User: The target is a bacterial haloalkane dehalogenase sequence, and the site mixes oily helix surfaces with a strand edge whose polar backbone needs hydrogen-bond partners. How does a 71-residue minibinder serve both?

Target: MDVLRTPYERFTDLPGFPFDPHYVEVGGLRMHYLDEGPAGGDVVLLLHGEPSWSYLYRTMIPVLVDAGLRAVAIDLVGFGRSDKPADRADYTYQAHVDWTWGAVAALGLADITLVCQD

Starting binder: RFYSDDRVSIRELRDDDPISPIAAALDSKSGNIRLIGIAINPETGKREIYLRNPDNGLSDDTLIKLAERAQ

Backbone model:
């Protein structure tokens, strides 16, 4: 599997996006996520859709943190700061499910409130 | 649980609501996910929140604030 990694320099100085980057390895791919708020707070998982990435949620994250919640936003494989397999044939529905669940499991996230935007 | 004004509504999730297939799969694997979907009416700009069991510190005020920030 050929994989592209966007240089971090492409992500510097983004408006309204002060969040520290975090990374987790899933199936040999690096996935980016945001993790803001109290470490012991109840987890709200924010999942973007195509063609967006965790930047979509930049204004929601402070709302959740101000409410005392832990906001976690994952970049899907192929989007944002996550690794990008070069071949479109690698991007199946089941691959996205396996990668994204793999990240959730690797981070030990449980008792989750899931937020998605249409 | 219901809320509605001219900018935002909050209602229960229905079987025909648009849920990303990835989100649906995660819900199935976890067996205990609370689900919040947010949609924007493209004609009016009104936000709609559809939810299942969101009793995790998410007051109506917090949900309205989230909906207002949807893009």
């Amino acid at each position: 599997m050929d994989v592209l990694r966007t240089p971090y320099e492409r992500f510097t100085d983004l408006p309204g996006f002060p969040f520290d980057p975090h990374y987790v390895e899933v199936g040999g791919l690096r996935m980016h996520y945001l993790d803001e708020g109290p470490a012991g707070g109840d987890v709200v998982l924010l999942l973007h859709g195509e063609p967006s990435w965790s930047y979509l949620y930049r204004t929601m994250i402070p709302v959740l943190v101000d409410a005392g919640l832990r906001a976690v936003a994952i970049d899907l494989v192929g989007f944002g700061r996550s690794d990008k397999p070069a071949d479109r044939a690698d991007y199946t529905y089941q691959a996205h499910v396996d990668w994204t669940w793999g990240a959730v499991a690797a981070l030990g996230l449980a008792d989750i409130t899931l937020v998605c935007q249409d | 649980r219901f809320y509605s004004d001219d900018r935002v509504s909050i209602r229960e999730l229905r079987d025909d609501d648009p849920i990303s297939p990835i989100a649906a799969a995660l819900d199935s694997k976890s067996g205990n996910i609370r689900l919040i979907g947010i949609a924007i009416n493209p004609e009016t700009g009104k936000r709609e929140i559809y939810l299942r069991n969101p009793d995790n510190g998410l007051s109506d005020d917090t949900l309205i604030k989230l909906a207002e920030r949807a893009q």

Model: Binder R34, I36 and I38, on strand 3, pair with the target backbone from I112 to D118. Binder helix 1 lies against the target helix bearing T100 and W101, and helix 2 against the one bearing M60 and V63. All structures and outcomes here are computed predictions, not measurements. Each trial is compared with the baseline, the best design so far.

User: Is the L26H, L58R variant a poorer binder than the starting design?

Model: Yes, it is predicted to be far poorer. Binder L26, in helix 1, nestles against target L47, T100 and W101, while loop residue L58 meets target L69. The variant cannot be placed reliably, so its contacts are unknown. Polar side chains probably suit these oily patches badly, but either mutation could be responsible.

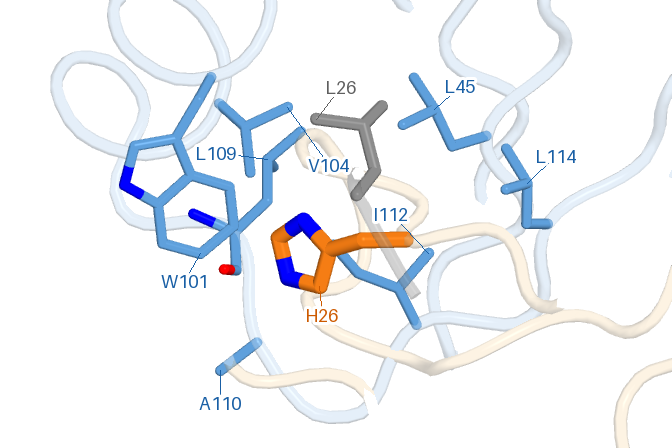
L26H, laid onto the baseline pose near target W101 and L114, with the old side chain gray, the new one orange and target residues blue. In every panel, a dashed line is a polar contact in that particular model; the text follows the consensus of the predictions, so the two can differ.

User: Is I22N with L66Y an upgrade or a downgrade?

Model: A large predicted downgrade. In binder helix 1, N22 keeps target L76 and H96 but loses T100. In helix 2, Y66 keeps target M60 and L64, leaves V63 and reaches L46, Y57 and V115. Binder R34 also loses its backbone pairing with target I112. The bulky ring may disturb the fit, though this trial does not isolate it.

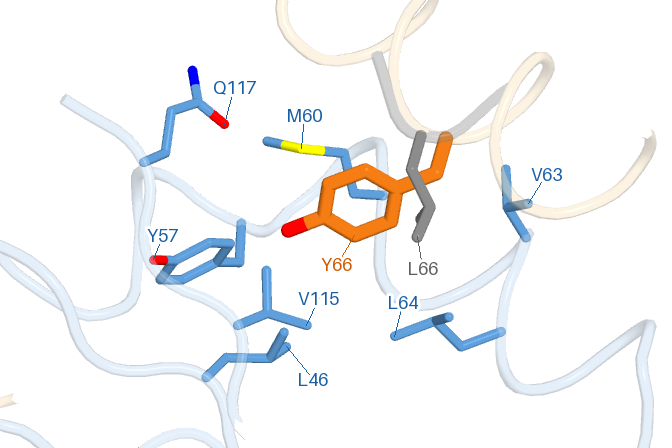
L66Y among target L46, Y57, M60, L64 and V115.

User: Do I36A and Q71N leave binding increased, decreased or unchanged?

Model: About unchanged in the prediction, so the baseline stays. On the binder strand, A36 gives up isoleucine's contacts with target T113 and V115 but retains the backbone bonds to L114 and C116. Terminal N71 preserves a backbone hydrogen bond with target Q117. Pairing may matter more than side-chain bulk at binder position 36.

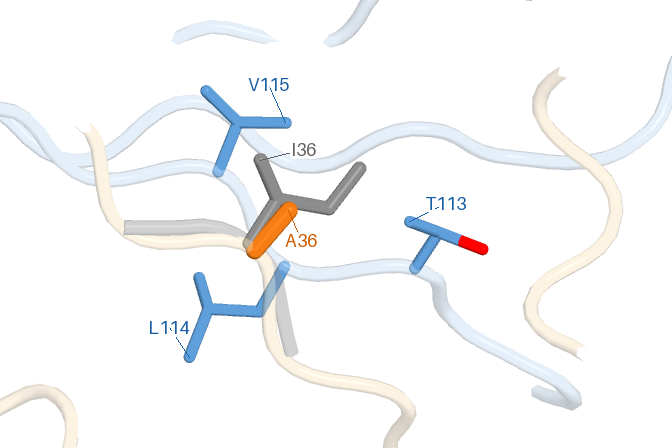
I36A beside target T113, L114 and V115.

User: Is I38H with L58R favourable or unfavourable?

Model: Strongly unfavourable for predicted binding. Binder I38 normally touches target M60 and pairs with C116 and D118, but this variant has no dependable placement. L58R appears in both trials with that problem, which casts suspicion on a charge beside target L69 without clearing either histidine.

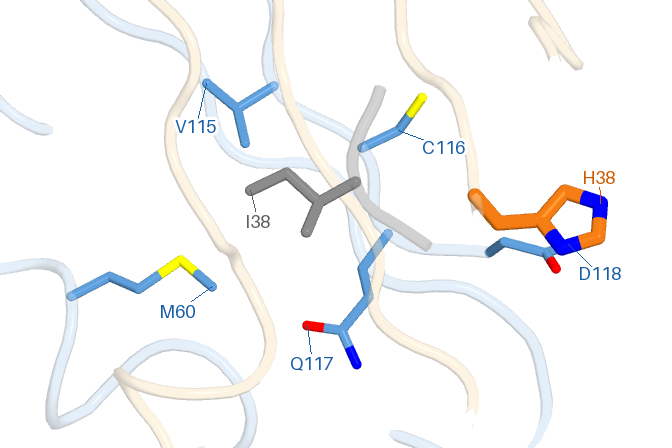
I38H, laid onto the baseline pose near target M60, V115 and Q117.

User: Does I22S with T62M make a poorer binder?

Model: No, the prediction is an equivalent one, and neither mutation is kept. Binder S22 holds target L76 but loses H96 and T100, while M62 in helix 2 rests on target V63, which threonine only grazed. Either position 22 tolerates a small polar residue or the methionine compensates.

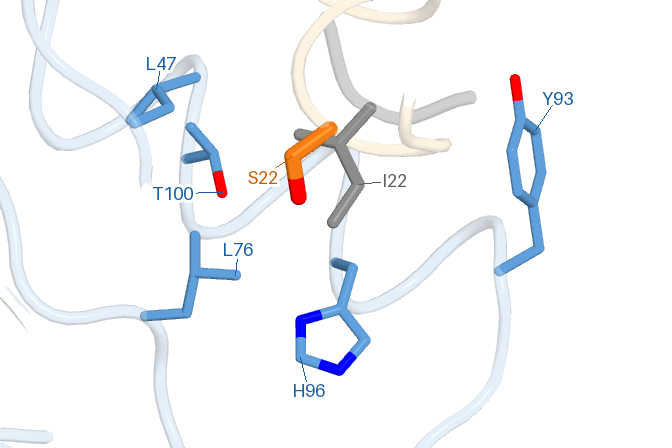
I22S near target L76, H96 and T100.

User: Upgrade or downgrade for R34S with L35V?

Model: Neither; a predicted sideways move. On the binder strand, S34 loses arginine's salt bridge and hydrogen bond to target D111, and V35 nearly withdraws from target L114. Backbone pairing with target I112 and L114 survives, suggesting that the salt bridge is dispensable.

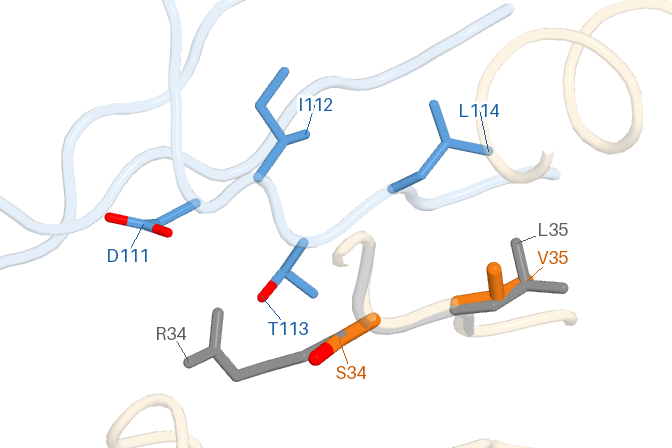
R34S and L35V along target D111, I112, T113 and L114.

User: How would you classify the effect of P18I with I36Q?

Model: Predicted binding is decreased. Binder loop residue P18 rests against target D118, which I18 hardly reaches. Binder Q36 keeps its backbone bonds and target T113 but loses V115. Losing proline's rigidity could cost something, as could placing an amide beside a valine.

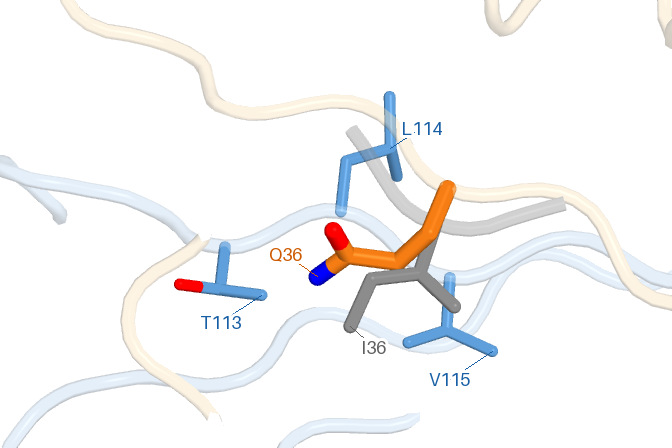
I36Q beside target T113, L114 and V115.

User: Are I38L and R52K favourable or unfavourable?

Model: Favourable in the prediction, and both enter the baseline. Binder L38 keeps the backbone pairing and target M60 while adding V115 and Q117, and binder R69 gains a hydrogen bond to the backbone of target T59. Position 52, on binder strand 4, has no lasting target contact either way. Leucine, branching farther from the backbone, plausibly fits better, though it is not tested alone.

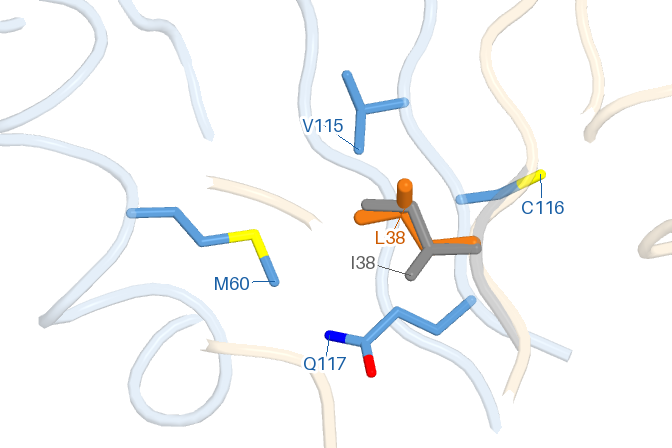
I38L among target M60, V115, C116 and Q117.

User: Is the D27L, K65R variant a poorer binder than that baseline?

Model: No, it is predicted to be better, and both mutations carry forward. Position 27, in binder helix 1, has no steady target contact before or after, and R65 in helix 2 meets target V63 as lysine did. Helix 1 even loses some contacts, including binder P21's backbone hydrogen bond to target Y93. The contacts do not explain this gain.

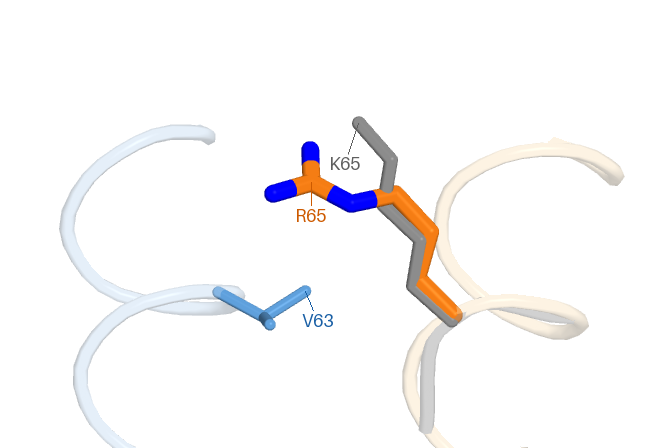
K65R beside target V63.

User: Is I22A with L38M an upgrade or a downgrade?

Model: Neither; modelled binding moves sideways, and the baseline stays. Binder A22 retains target L76 but loses L47, H96 and T100. Binder M38 keeps its pairing and target Q117 but loses M60 and V115. New contacts from binder L26 to target L47 and V104 may offset this.

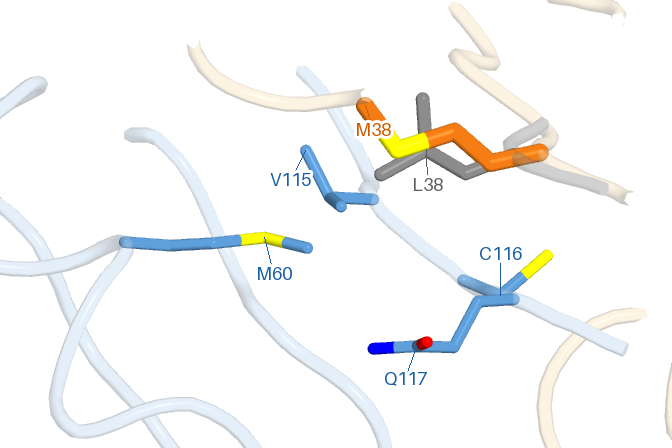
L38M near target M60, V115 and Q117.

User: Is binding increased, decreased or unchanged by R34K with A39K?

Model: Essentially unchanged, as computed. Binder K34 stays paired with the target strand but, despite its charge, loses the salt bridge to target D111, again suggesting that the bridge adds little. Farther along the binder strand, position 39 only brushes target D118 as either residue.

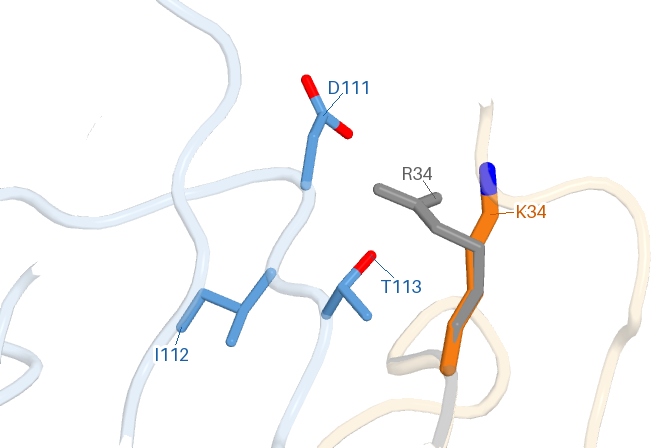
R34K near target D111, I112 and T113.

User: Is L26E with I36L favourable or unfavourable?

Model: Predicted to be very unfavourable. Binder E26 keeps target W101 but loses T100, and binder K29 leaves W101. Binder L36 retains its pairing and target V115 but loses T113. Since position 36 accepted alanine earlier, the likelier cause is the cost of stripping water from a carboxylate beside an oily surface.

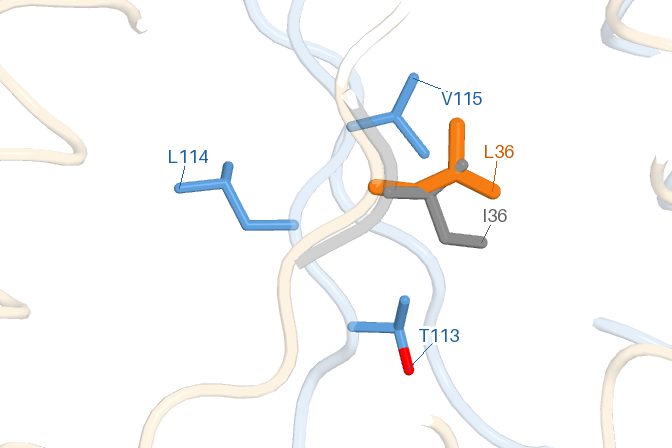
I36L beside target T113, L114 and V115.

User: Does I33K with L58N give a poorer binder?

Model: Yes, a poorer one in the prediction. Both sit in binder loops. I33 only skims target W101, I112 and L114, whereas K33 forms a salt bridge with target D111. N58 largely loses leucine's contact with target L69, and binder R34 unpairs from target I112. The new bridge apparently cannot repay what is lost.

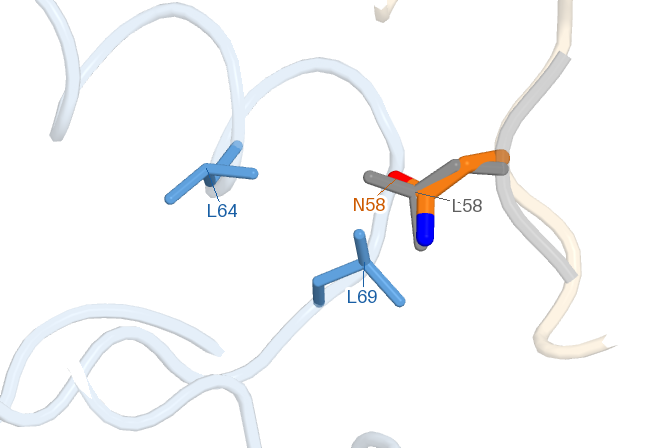
L58N near target L64 and L69.

User: Would P18L with I33L be an upgrade or a downgrade?

Model: A large downgrade in predicted binding. Binder L33 settles against target L114, but L18 scarcely reaches target D118, and binder L26 loses target T100. Both trials replacing P18 fare worse, so proline may shape the loop before helix 1, although each includes another mutation.

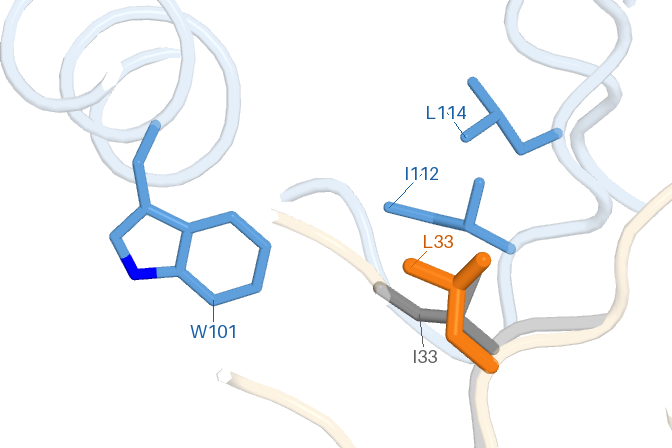
I33L among target W101, I112 and L114.

User: How would you classify L27I with Y50H?

Model: Expected binding is about unchanged. Binder I27 comes just within reach of target L114, which L27 does not steadily touch, and position 50 on binder strand 4 stays off the interface. Little changes at the contact surface, and neither mutation is kept.

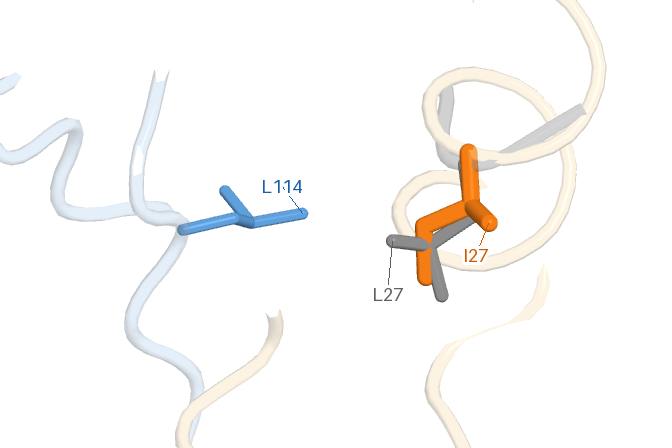
L27I near target L114.

User: Are A39R and L66M favourable or unfavourable?

Model: Neither; the prediction looks neutral. Binder R39, like alanine, only grazes target D118. Binder M66 keeps target M60 and L64 and trades V63 for V115, while binder R69 loses its hydrogen bond to target T59. A flexible hydrophobic chain seems acceptable where tyrosine may not be.

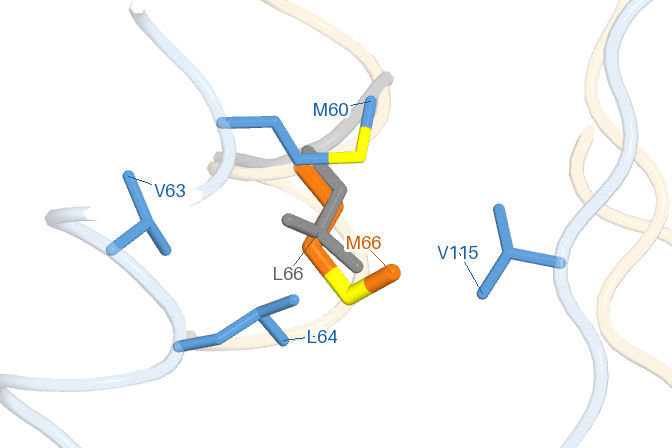
L66M among target M60, V63, L64 and V115.

User: Is the L27Q, L38F variant a poorer binder?

Model: Yes, it is predicted to be poorer. Binder F38 still touches target M60 and V115 but loses Q117 and the backbone bonds to C116 and D118. Binder Q27, like leucine, has no steady target contact. The ring may pry the strands apart, though position 27 also changed in an earlier gain and could contribute.

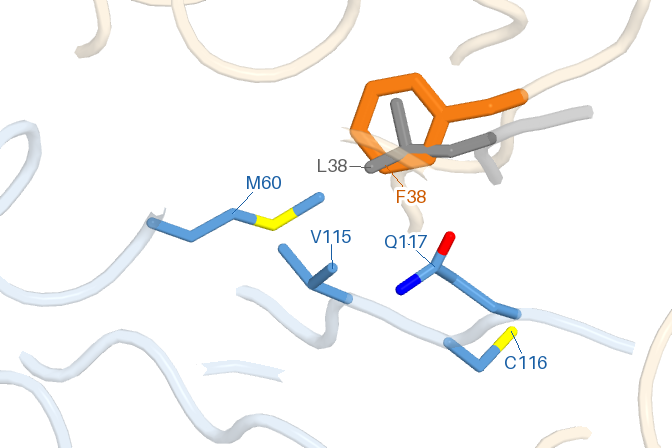
L38F near target M60, V115, C116 and Q117.

User: Which design is best overall?

Model: The one carrying D27L, I38L, R52K and K65R. It is predicted to bind far better than the start, with a confidently modelled interface.

Final binder: RFYSDDRVSIRELRDDDPISPIAAALLSKSGNIRLIGLAINPETGKREIYLKNPDNGLSDDTLIRLAERAQ

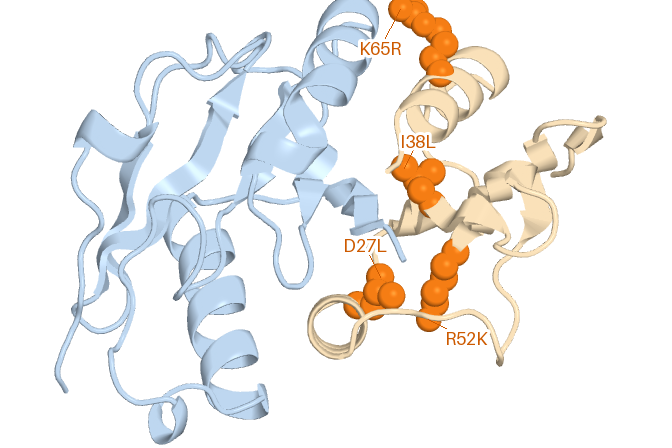
The final complex, with the target pale blue, the binder pale orange and side chains that differ from the start as orange spheres.

User: What does this target want from a binder?

Model: The predictions favour an intact strand pairing flanked by hydrophobic contacts, though paired mutations make each residue's role an inference. Binder positions 34, 36 and 38 supply the backbone bonds. Leucine is the preferred choice at 38, against target M60, V115 and Q117, with methionine tolerated. Position 36 accepts isoleucine or alanine, and 34 appears not to need its salt bridge.

On the flanks, they favour binder leucines at 26 against target W101 and at 58 against target L69, with leucine or methionine at 66 against target M60 and L64. Binder P18 is worth keeping, while 22 can be smaller. Binder L27 and R65 help as a pair, for unclear reasons.

The predictions argue against polar or charged residues at binder positions 26 and 58, aromatic rings at 38 and 66, and changes that unpair the strands.